# Fitting a helical minibinder to a Pontibacillus SCP2 domain

The chemical problem at this site was to cover a greasy surface bordered by charges. The target, an SCP2 domain-containing protein from Pontibacillus, presented helices rich in leucine, phenylalanine and methionine, with lysine, arginine and glutamate close by. A binder had to bury the first group without stranding the second. All structures here were computed, so every effect on binding is a prediction rather than a measurement.

Target sequence: MDVNELYQWKDRIEKRKDLEHMLAEKHIVIYFHDEQDRVGVIVDGEVIKILEHEQQQPNVTIHAQFPVLQNIWNGKKRLLALPEQTLQAKGPFRELLFVEALFHLAS

Starting 90-residue binder: DIEEELERLAKRYEKKLKKKLEKILRGKPEEVRKRLKRKFVTLFRTSARSYLLKFLRKNAGESPAALYRKARKLLTEGVEEIEDMAEKMA

Modelled complex:
Amino acid sequence: MDVNELYQWKDRIEKRKDLEHMLAEKHIVIYFHDEQDRVGVIVDGEVIKILEHEQQQPNVTIHAQFPVLQNIWNGKKRLLALPEQTLQAKGPFRELLFVEALFHLAS
Amino acid sequence: DIEEELERLAKRYEKKLKKKLEKILRGKPEEVRKRLKRKFVTLFRTSARSYLLKFLRKNAGESPAALYRKARKLLTEGVEEIEDMAEKMA
């Protein structure tokens, strides 16, 4: 899985000073799955780690075809606005809102 | 019928969120207030609609009263999460 745009997203979020307090006490594990592969993202305060090979238990899982994931990571599409047949997001409602805010507000 | 009731419930919580955001963002410049309010309200509205439809499909065997009670809880938690995010950005 080509995760270049996910790393670019990480860089954008880490430069956003207006998000520091929103991130400060958060810990969330997100997994993005395409047809063949997966990548994890740990948001732990202001530190964002991308997990290409390790597995941790996720709070949120997102399943979509790879081009759809790229459009989420680069901010072209909103994660929770897509139809379920295009993107399946699983997790508690409040955590899904936080994840969408990170991808939406970073745009 | 229950779908309509949950949609009305989500609209009620959206109104509540709007009022809370107006208070939370009061100290910000008008441009920032309008932008963040619009973004958070749109986030809630679209996400709640999508989530509630999946919630209904997954819980089709539950009574309407149980579905309504669970929907209130998840919407309350959603509003609280957005309030927390907005307060920390304010």

The binder met the target with its second and third helices. From helix 2, L43 lay against target L97, E100 and A101, while F44, S47 and Y51 gathered around target F93. From helix 3, M85 and M89 reached the patch around target M22, and E81 paired with target K26 and R94. Each trial mutated the parent, meaning the best design up to that point.

## Trial 1: K54R + M85F

With K54R + M85F, predicted binding was reduced. On helix 2, arginine kept the lysine's contact with target E84 and added a hydrogen bond to the backbone of target L82. On helix 3, phenylalanine retained the methionine's target partners, M22, F98 and A101, and also reached L97. Elsewhere, however, binder F44, Y51 and I82 lost contacts. The rigid ring may have shifted the helices where methionine could adapt, though neither mutation was tested alone. The parent was kept.

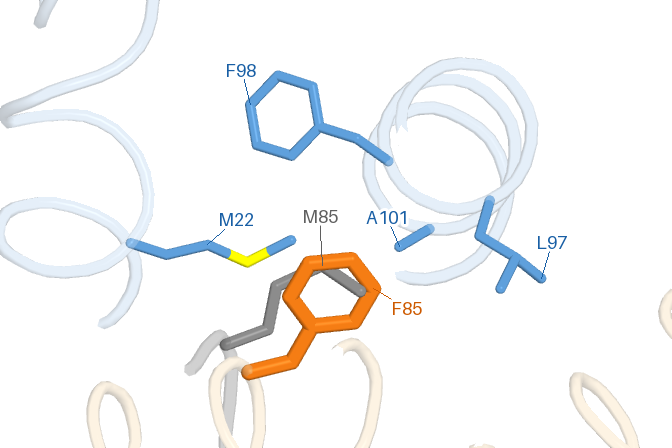
M85F beside target M22, L97, F98 and A101, with the old side chain in gray, the new one in orange and target residues in blue. In every panel, a dashed line is a polar contact in that particular model; the text goes by what most predictions agree on, which may be fewer bonds.

## Trial 2: L74F + E80R

L74F + E80R left predicted binding essentially unchanged. Both positions were on helix 3. Phenylalanine at 74 rested against target F93, as leucine had, exchanging one hydrophobic contact for another. Binder E80 had only grazed target R94, and the arginine found no lasting partner. Neither mutation was carried forward.

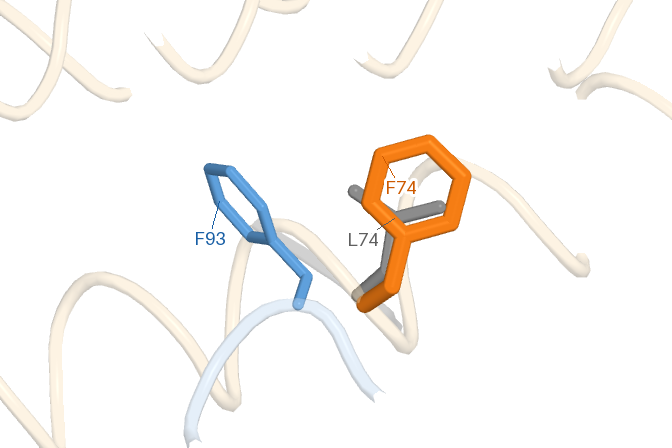
L74F next to target F93.

## Trial 3: A48G + E81Q

Computed binding went down sharply with A48G + E81Q, and the pair was dropped. Glutamine at 81 could still hydrogen-bond to target R94, but it gave up the glutamate's salt bridges to target K26 and R94. Position 48 hardly touched target F93 as either residue, yet nearby binder F44 and S47 lost that ring, and Y51 lost its hydrogen bond to the backbone of target G91. New hydrogen bonds from binder S47 and K54 did not compensate. The missing charge and a helix loosened by glycine could both have contributed.

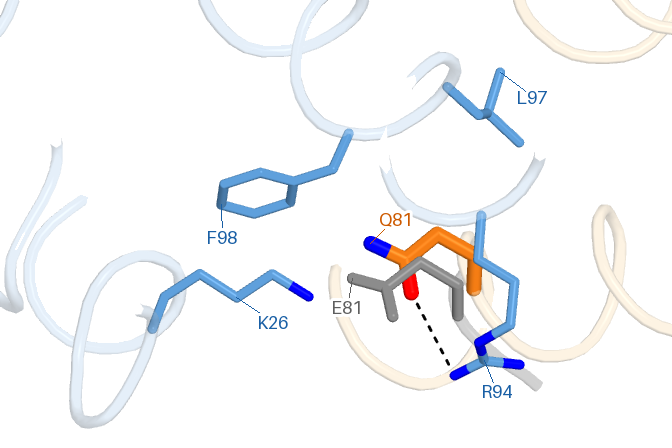
E81Q among target K26, R94, L97 and F98.

## Trial 4: Y51H + K54E

The Y51H + K54E variant was predicted to bind more weakly. The shorter histidine still met target F93, but lost the tyrosine's contact with target L96 and its hydrogen bond to G91. Glutamate at 54 put a negative charge beside target E84, where lysine had offered a positive one. Repulsion was a plausible cause, although the histidine's share could not be separated. The parent stood.

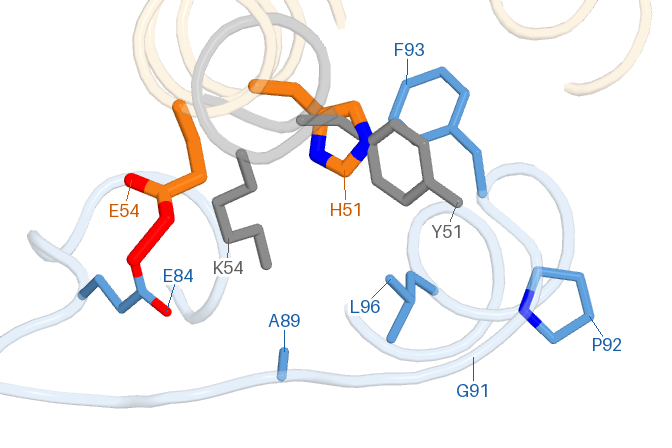
Y51H + K54E with target E84, A89, G91, P92, F93 and L96.

## Trial 5: I82V

I82V made no appreciable difference to predicted affinity. Isoleucine on helix 3 had leaned against target L97, which valine, a carbon shorter, only just reached. Binder S50 meanwhile gained a hydrogen bond to the backbone of target L80. The lost packing was apparently either minor or offset, and the parent kept its isoleucine.

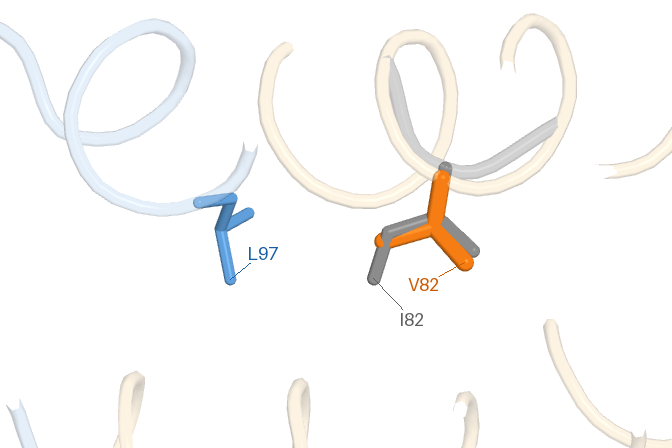
I82V beside target L97.

## Trial 6: E81K

Predicted affinity was lower with E81K, so the glutamate stayed. This single mutation replaced the salt bridges to target K26 and R94 with a positive charge close to K26. The lysine still lay along target R94 and F98, and binder E77 picked up a salt bridge with R94, but the loss was not made good. Together with trial 3, this suggested that the basic patch favored an acid at 81. The milder drop here also hinted that A48G had contributed to the earlier one.

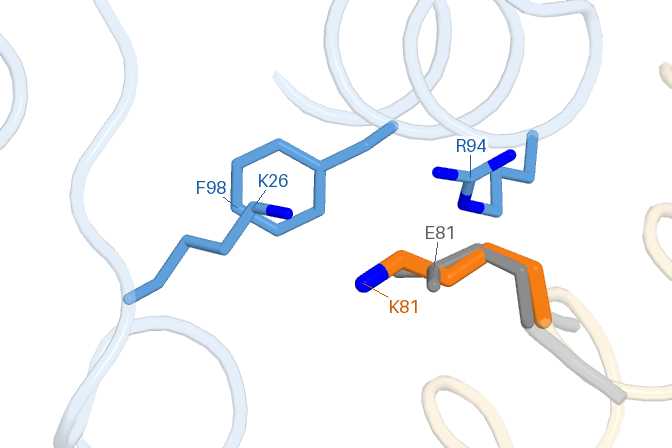
E81K with target K26, R94 and F98.

## Trial 7: L43Y + M89P

The modelled interface deteriorated with L43Y + M89P. Tyrosine kept the leucine's contacts, extended to target L105, and hydrogen-bonded to target E100 and the backbone of L97 and A101. At the end of helix 3, however, proline abandoned the methionine's contacts with target L19, M22 and L105 and merely brushed H21. Binder M85 and K88 lost contacts too. Proline cannot donate a helical hydrogen bond and may have disturbed that end, masking whatever the tyrosine did. Both mutations were discarded.

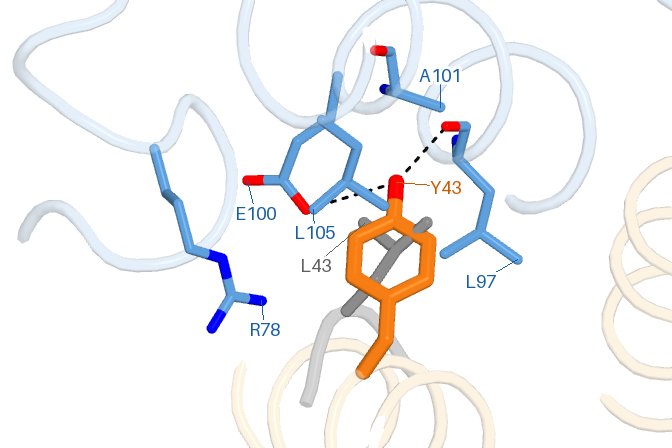
L43Y among target R78, L97, E100, A101 and L105.

## Trial 8: Y51R + M85K

Y51R + M85K greatly reduced predicted binding and was not retained. The variant could not be placed reliably on the target, so its contacts could not be read. In the parent, Y51 had covered target F93 and L96, and M85 had sat among target M22, F98 and A101. Burying positive charges against these nonpolar surfaces would probably be costly, but either mutation might have dominated.

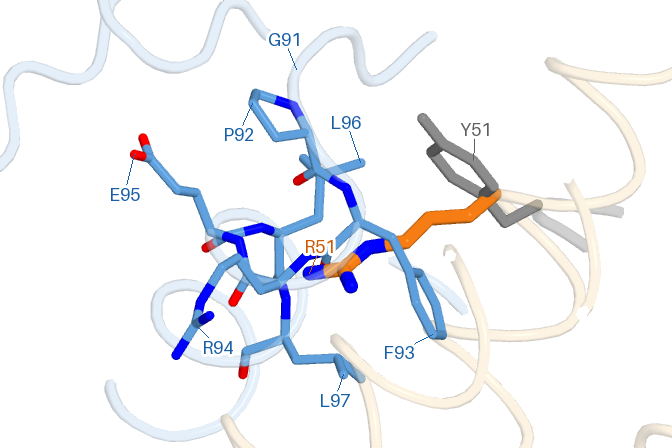
Y51R near target G91, P92, F93 and L96, with the variant laid onto the parent's pose.

## Trial 9: S47G + L74F

The modelled interface improved with S47G + L74F, and this variant became the parent. Serine 47 had pressed against target L80 and F93, whereas glycine scarcely touched them. Phenylalanine 74 met target F93 as the leucine had, and binder M89 lost target L19. These contacts did not explain the gain. Removing a hydroxyl from a hydrophobic spot may have helped helix 2 settle. L74F had shown no benefit alongside E80R, which pointed toward the glycine or the combination without settling the matter.

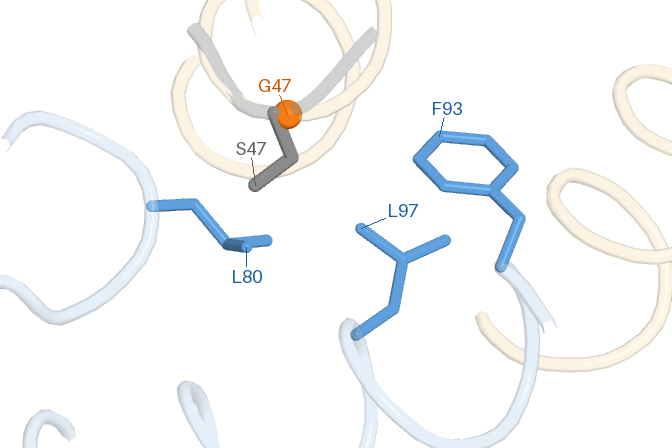
S47G facing target L80, F93 and L97.

## Trial 10: L75V

With L75V, computed binding went down, and the leucine was kept. It had made only glancing contact with target F93, and valine made none that persisted. The larger changes were indirect: binder F44 lost target F93, and binder R57 lost its salt bridge with target E84, although other contacts formed along helix 3. Leucine 75 may have supported the binder's own helix packing, a job less suited to the shorter, beta-branched valine.

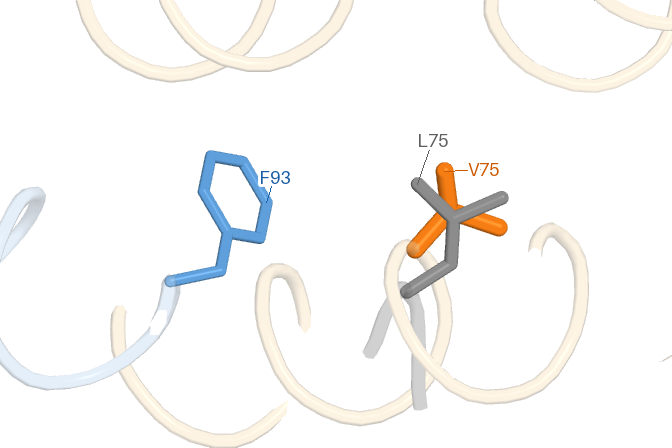
L75V near target F93.

## Trial 11: K54Q + E80D

Predicted binding was unchanged by K54Q + E80D. Glutamine traded the lysine's contact with target E84 for a hydrogen bond to the backbone of target A89. In this parent, binder E80 formed a salt bridge with target R94, which the shorter aspartate did not sustain. Neither that bridge nor a positive charge at 54 therefore seemed essential. The parent remained in place.

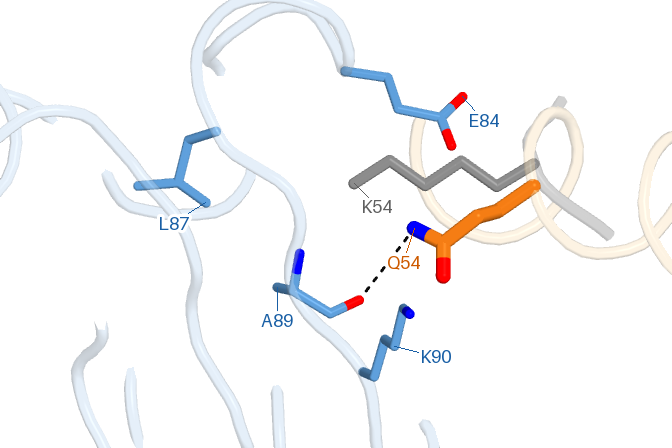
K54Q with target E84, L87, A89 and K90.

## Trial 12: L43F + F44T

After L43F + F44T, predicted affinity was far lower, and no dependable bound arrangement emerged. In the parent, these helix 2 neighbors had covered target L97 and E100 (from L43) and F93 (from F44). Phenylalanine may have crowded the first position, while small, polar threonine may have left a gap at the second. Their effects could not be told apart, and neither was kept.

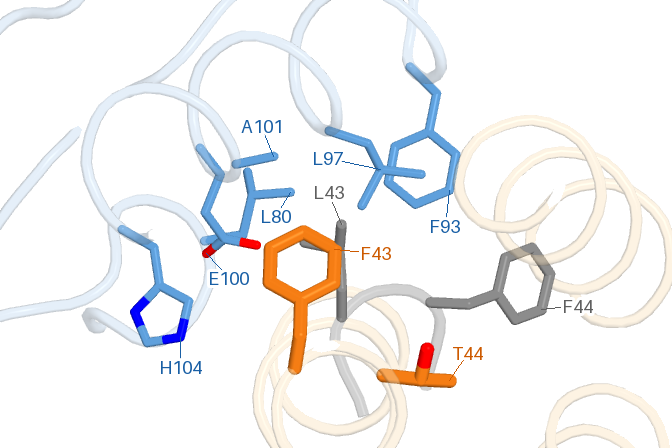
L43F + F44T with target L80, F93, L97, E100, A101 and H104.

## Trial 13: K39Y

K39Y was predicted to bind more tightly and became the new parent. The lysine on helix 2 had reached only target L105. Tyrosine kept that contact, spread across target R78, A101 and H104, and hydrogen-bonded to target E100. Binder M89 also regained target L19. The gain belonged to this one mutation, probably because a broad ring with a polar tip suited a patch that mixed nonpolar surface with charged groups.

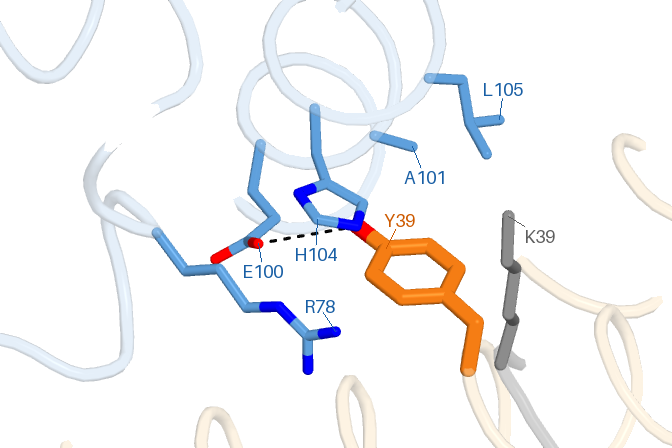
K39Y against target R78, E100, A101, H104 and L105.

## Trial 14: Y39D + F74L

Y39D + F74L reduced predicted binding, leaving the parent as it was. Aspartate touched only target L105, giving up the tyrosine's wider coverage and its hydrogen bond to target E100. Leucine 74 still met target F93, though binder F44 lost that ring and binder E81 lost target F98. Removing the tyrosine was the likelier cause, but the reversion at 74 could have contributed.

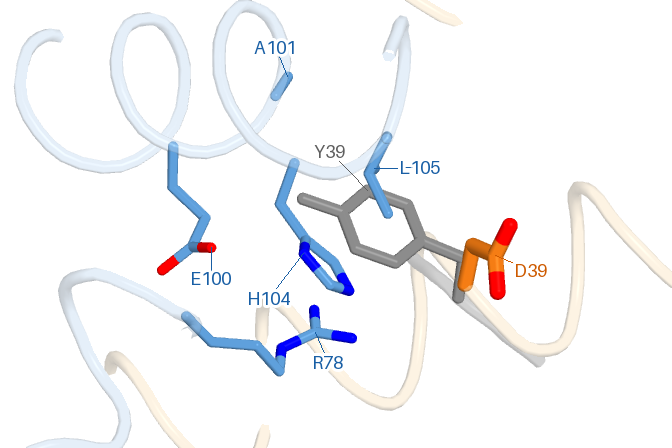
Y39D with target R78, E100, A101, H104 and L105.

## Trial 15: Y51E

Computed binding held about level with Y51E, which was not adopted. Glutamate kept contact with target F93 but lost target P92 and L96, along with the hydrogen bond to the G91 backbone. Binder F44 and E81 also shed contacts, while binder E80 gained a salt bridge with target R94. The contacts did not readily explain this tolerance. The tyrosine seemed dispensable in this parent, which cast more suspicion on K54E and M85K in the earlier pairs.

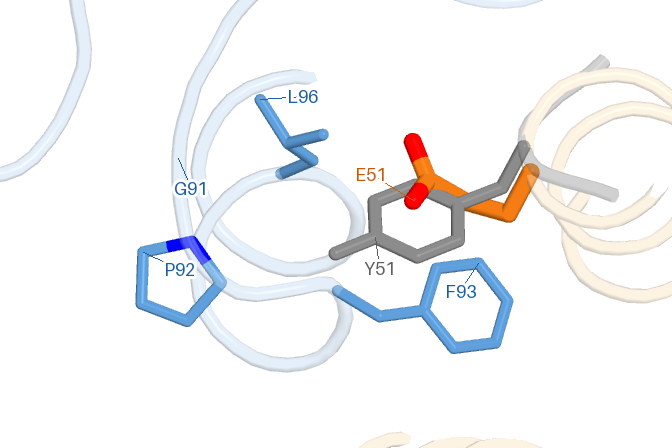
Y51E beside target G91, P92, F93 and L96.

## Trial 16: E14L + E77D

The E14L + E77D variant had about the same predicted affinity as the parent. Position 14, on helix 1, stayed clear of the target as either residue. Aspartate at 77 lay against target R94 as glutamate had, and binder E80 formed a salt bridge with that arginine. Shortening the acid appeared to matter little, and neither mutation was taken forward.

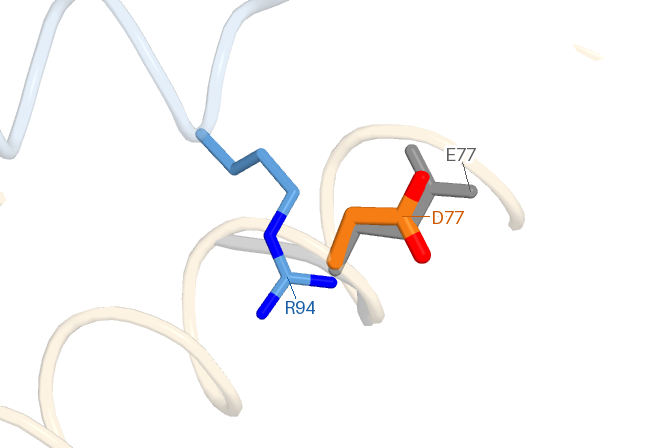
E77D next to target R94.

## Trial 17: Y39R + F74L

With Y39R + F74L, the binder was predicted to bind more weakly. Arginine contacted target L105 and hydrogen-bonded to its backbone, but did not reproduce the tyrosine's contacts with target R78, E100, A101 and H104. Leucine 74 again met target F93, while binder M89 lost target L105. Lysine, aspartate and arginine had all covered less than tyrosine at 39, suggesting that shape mattered more than charge, though F74L again complicated the comparison. The parent was retained.

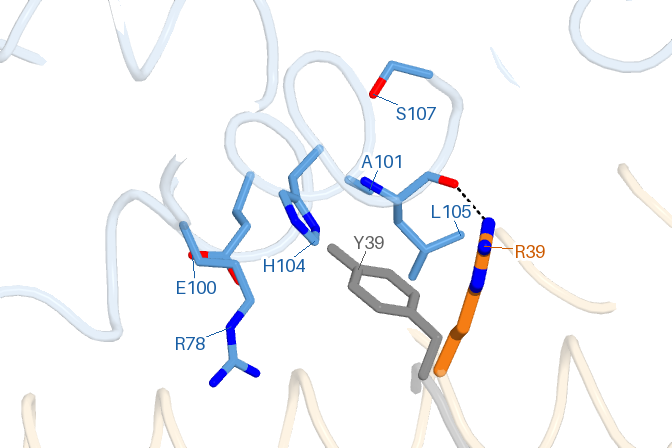
Y39R with target R78, E100, A101, H104, L105 and S107.

## The final design

The best design was the one from trial 13, carrying K39Y + S47G + L74F. Its interface was modelled with confidence, and predicted binding was improved over the start.

Final sequence: DIEEELERLAKRYEKKLKKKLEKILRGKPEEVRKRLKRYFVTLFRTGARSYLLKFLRKNAGESPAALYRKARKFLTEGVEEIEDMAEKMA

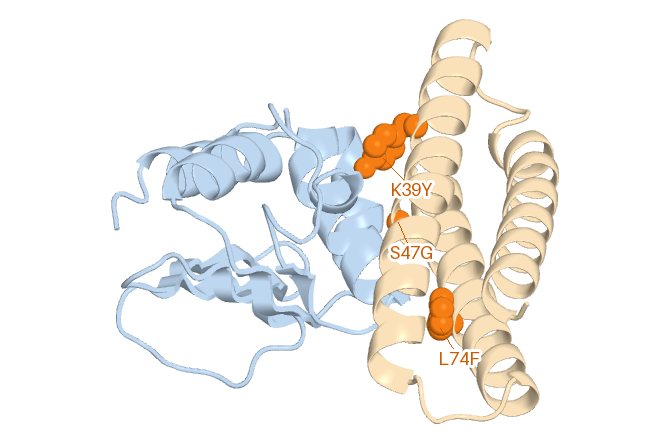
The whole final complex, with the target in pale blue, the binder in pale orange and side chains that differ from the start as orange spheres.

## What this target wants from a binder

The predictions favored hydrophobic coverage with well-placed polar groups. The clearest preferences, each supported by a single mutation, were tyrosine at binder position 39 across target R78, E100, A101, H104 and L105, glutamate at 81 against target K26 and R94, and leucine over valine at 75.

Evidence from paired mutations favored glycine at 47 together with phenylalanine at 74 near target F93. It also supported keeping L43 and F44 against target L97 and F93, and flexible methionines at 85 and 89 around target M22. Binder positions 51, 54, 77, 80 and 82 each tolerated some change.

The models argued against a positive charge at 81 and, less directly, against charged residues at 39 or 85, an acid at 54 beside target E84, glycine at 48 and proline at 89. Extra contacts at one position were no guarantee of tighter predicted binding when packing was lost elsewhere.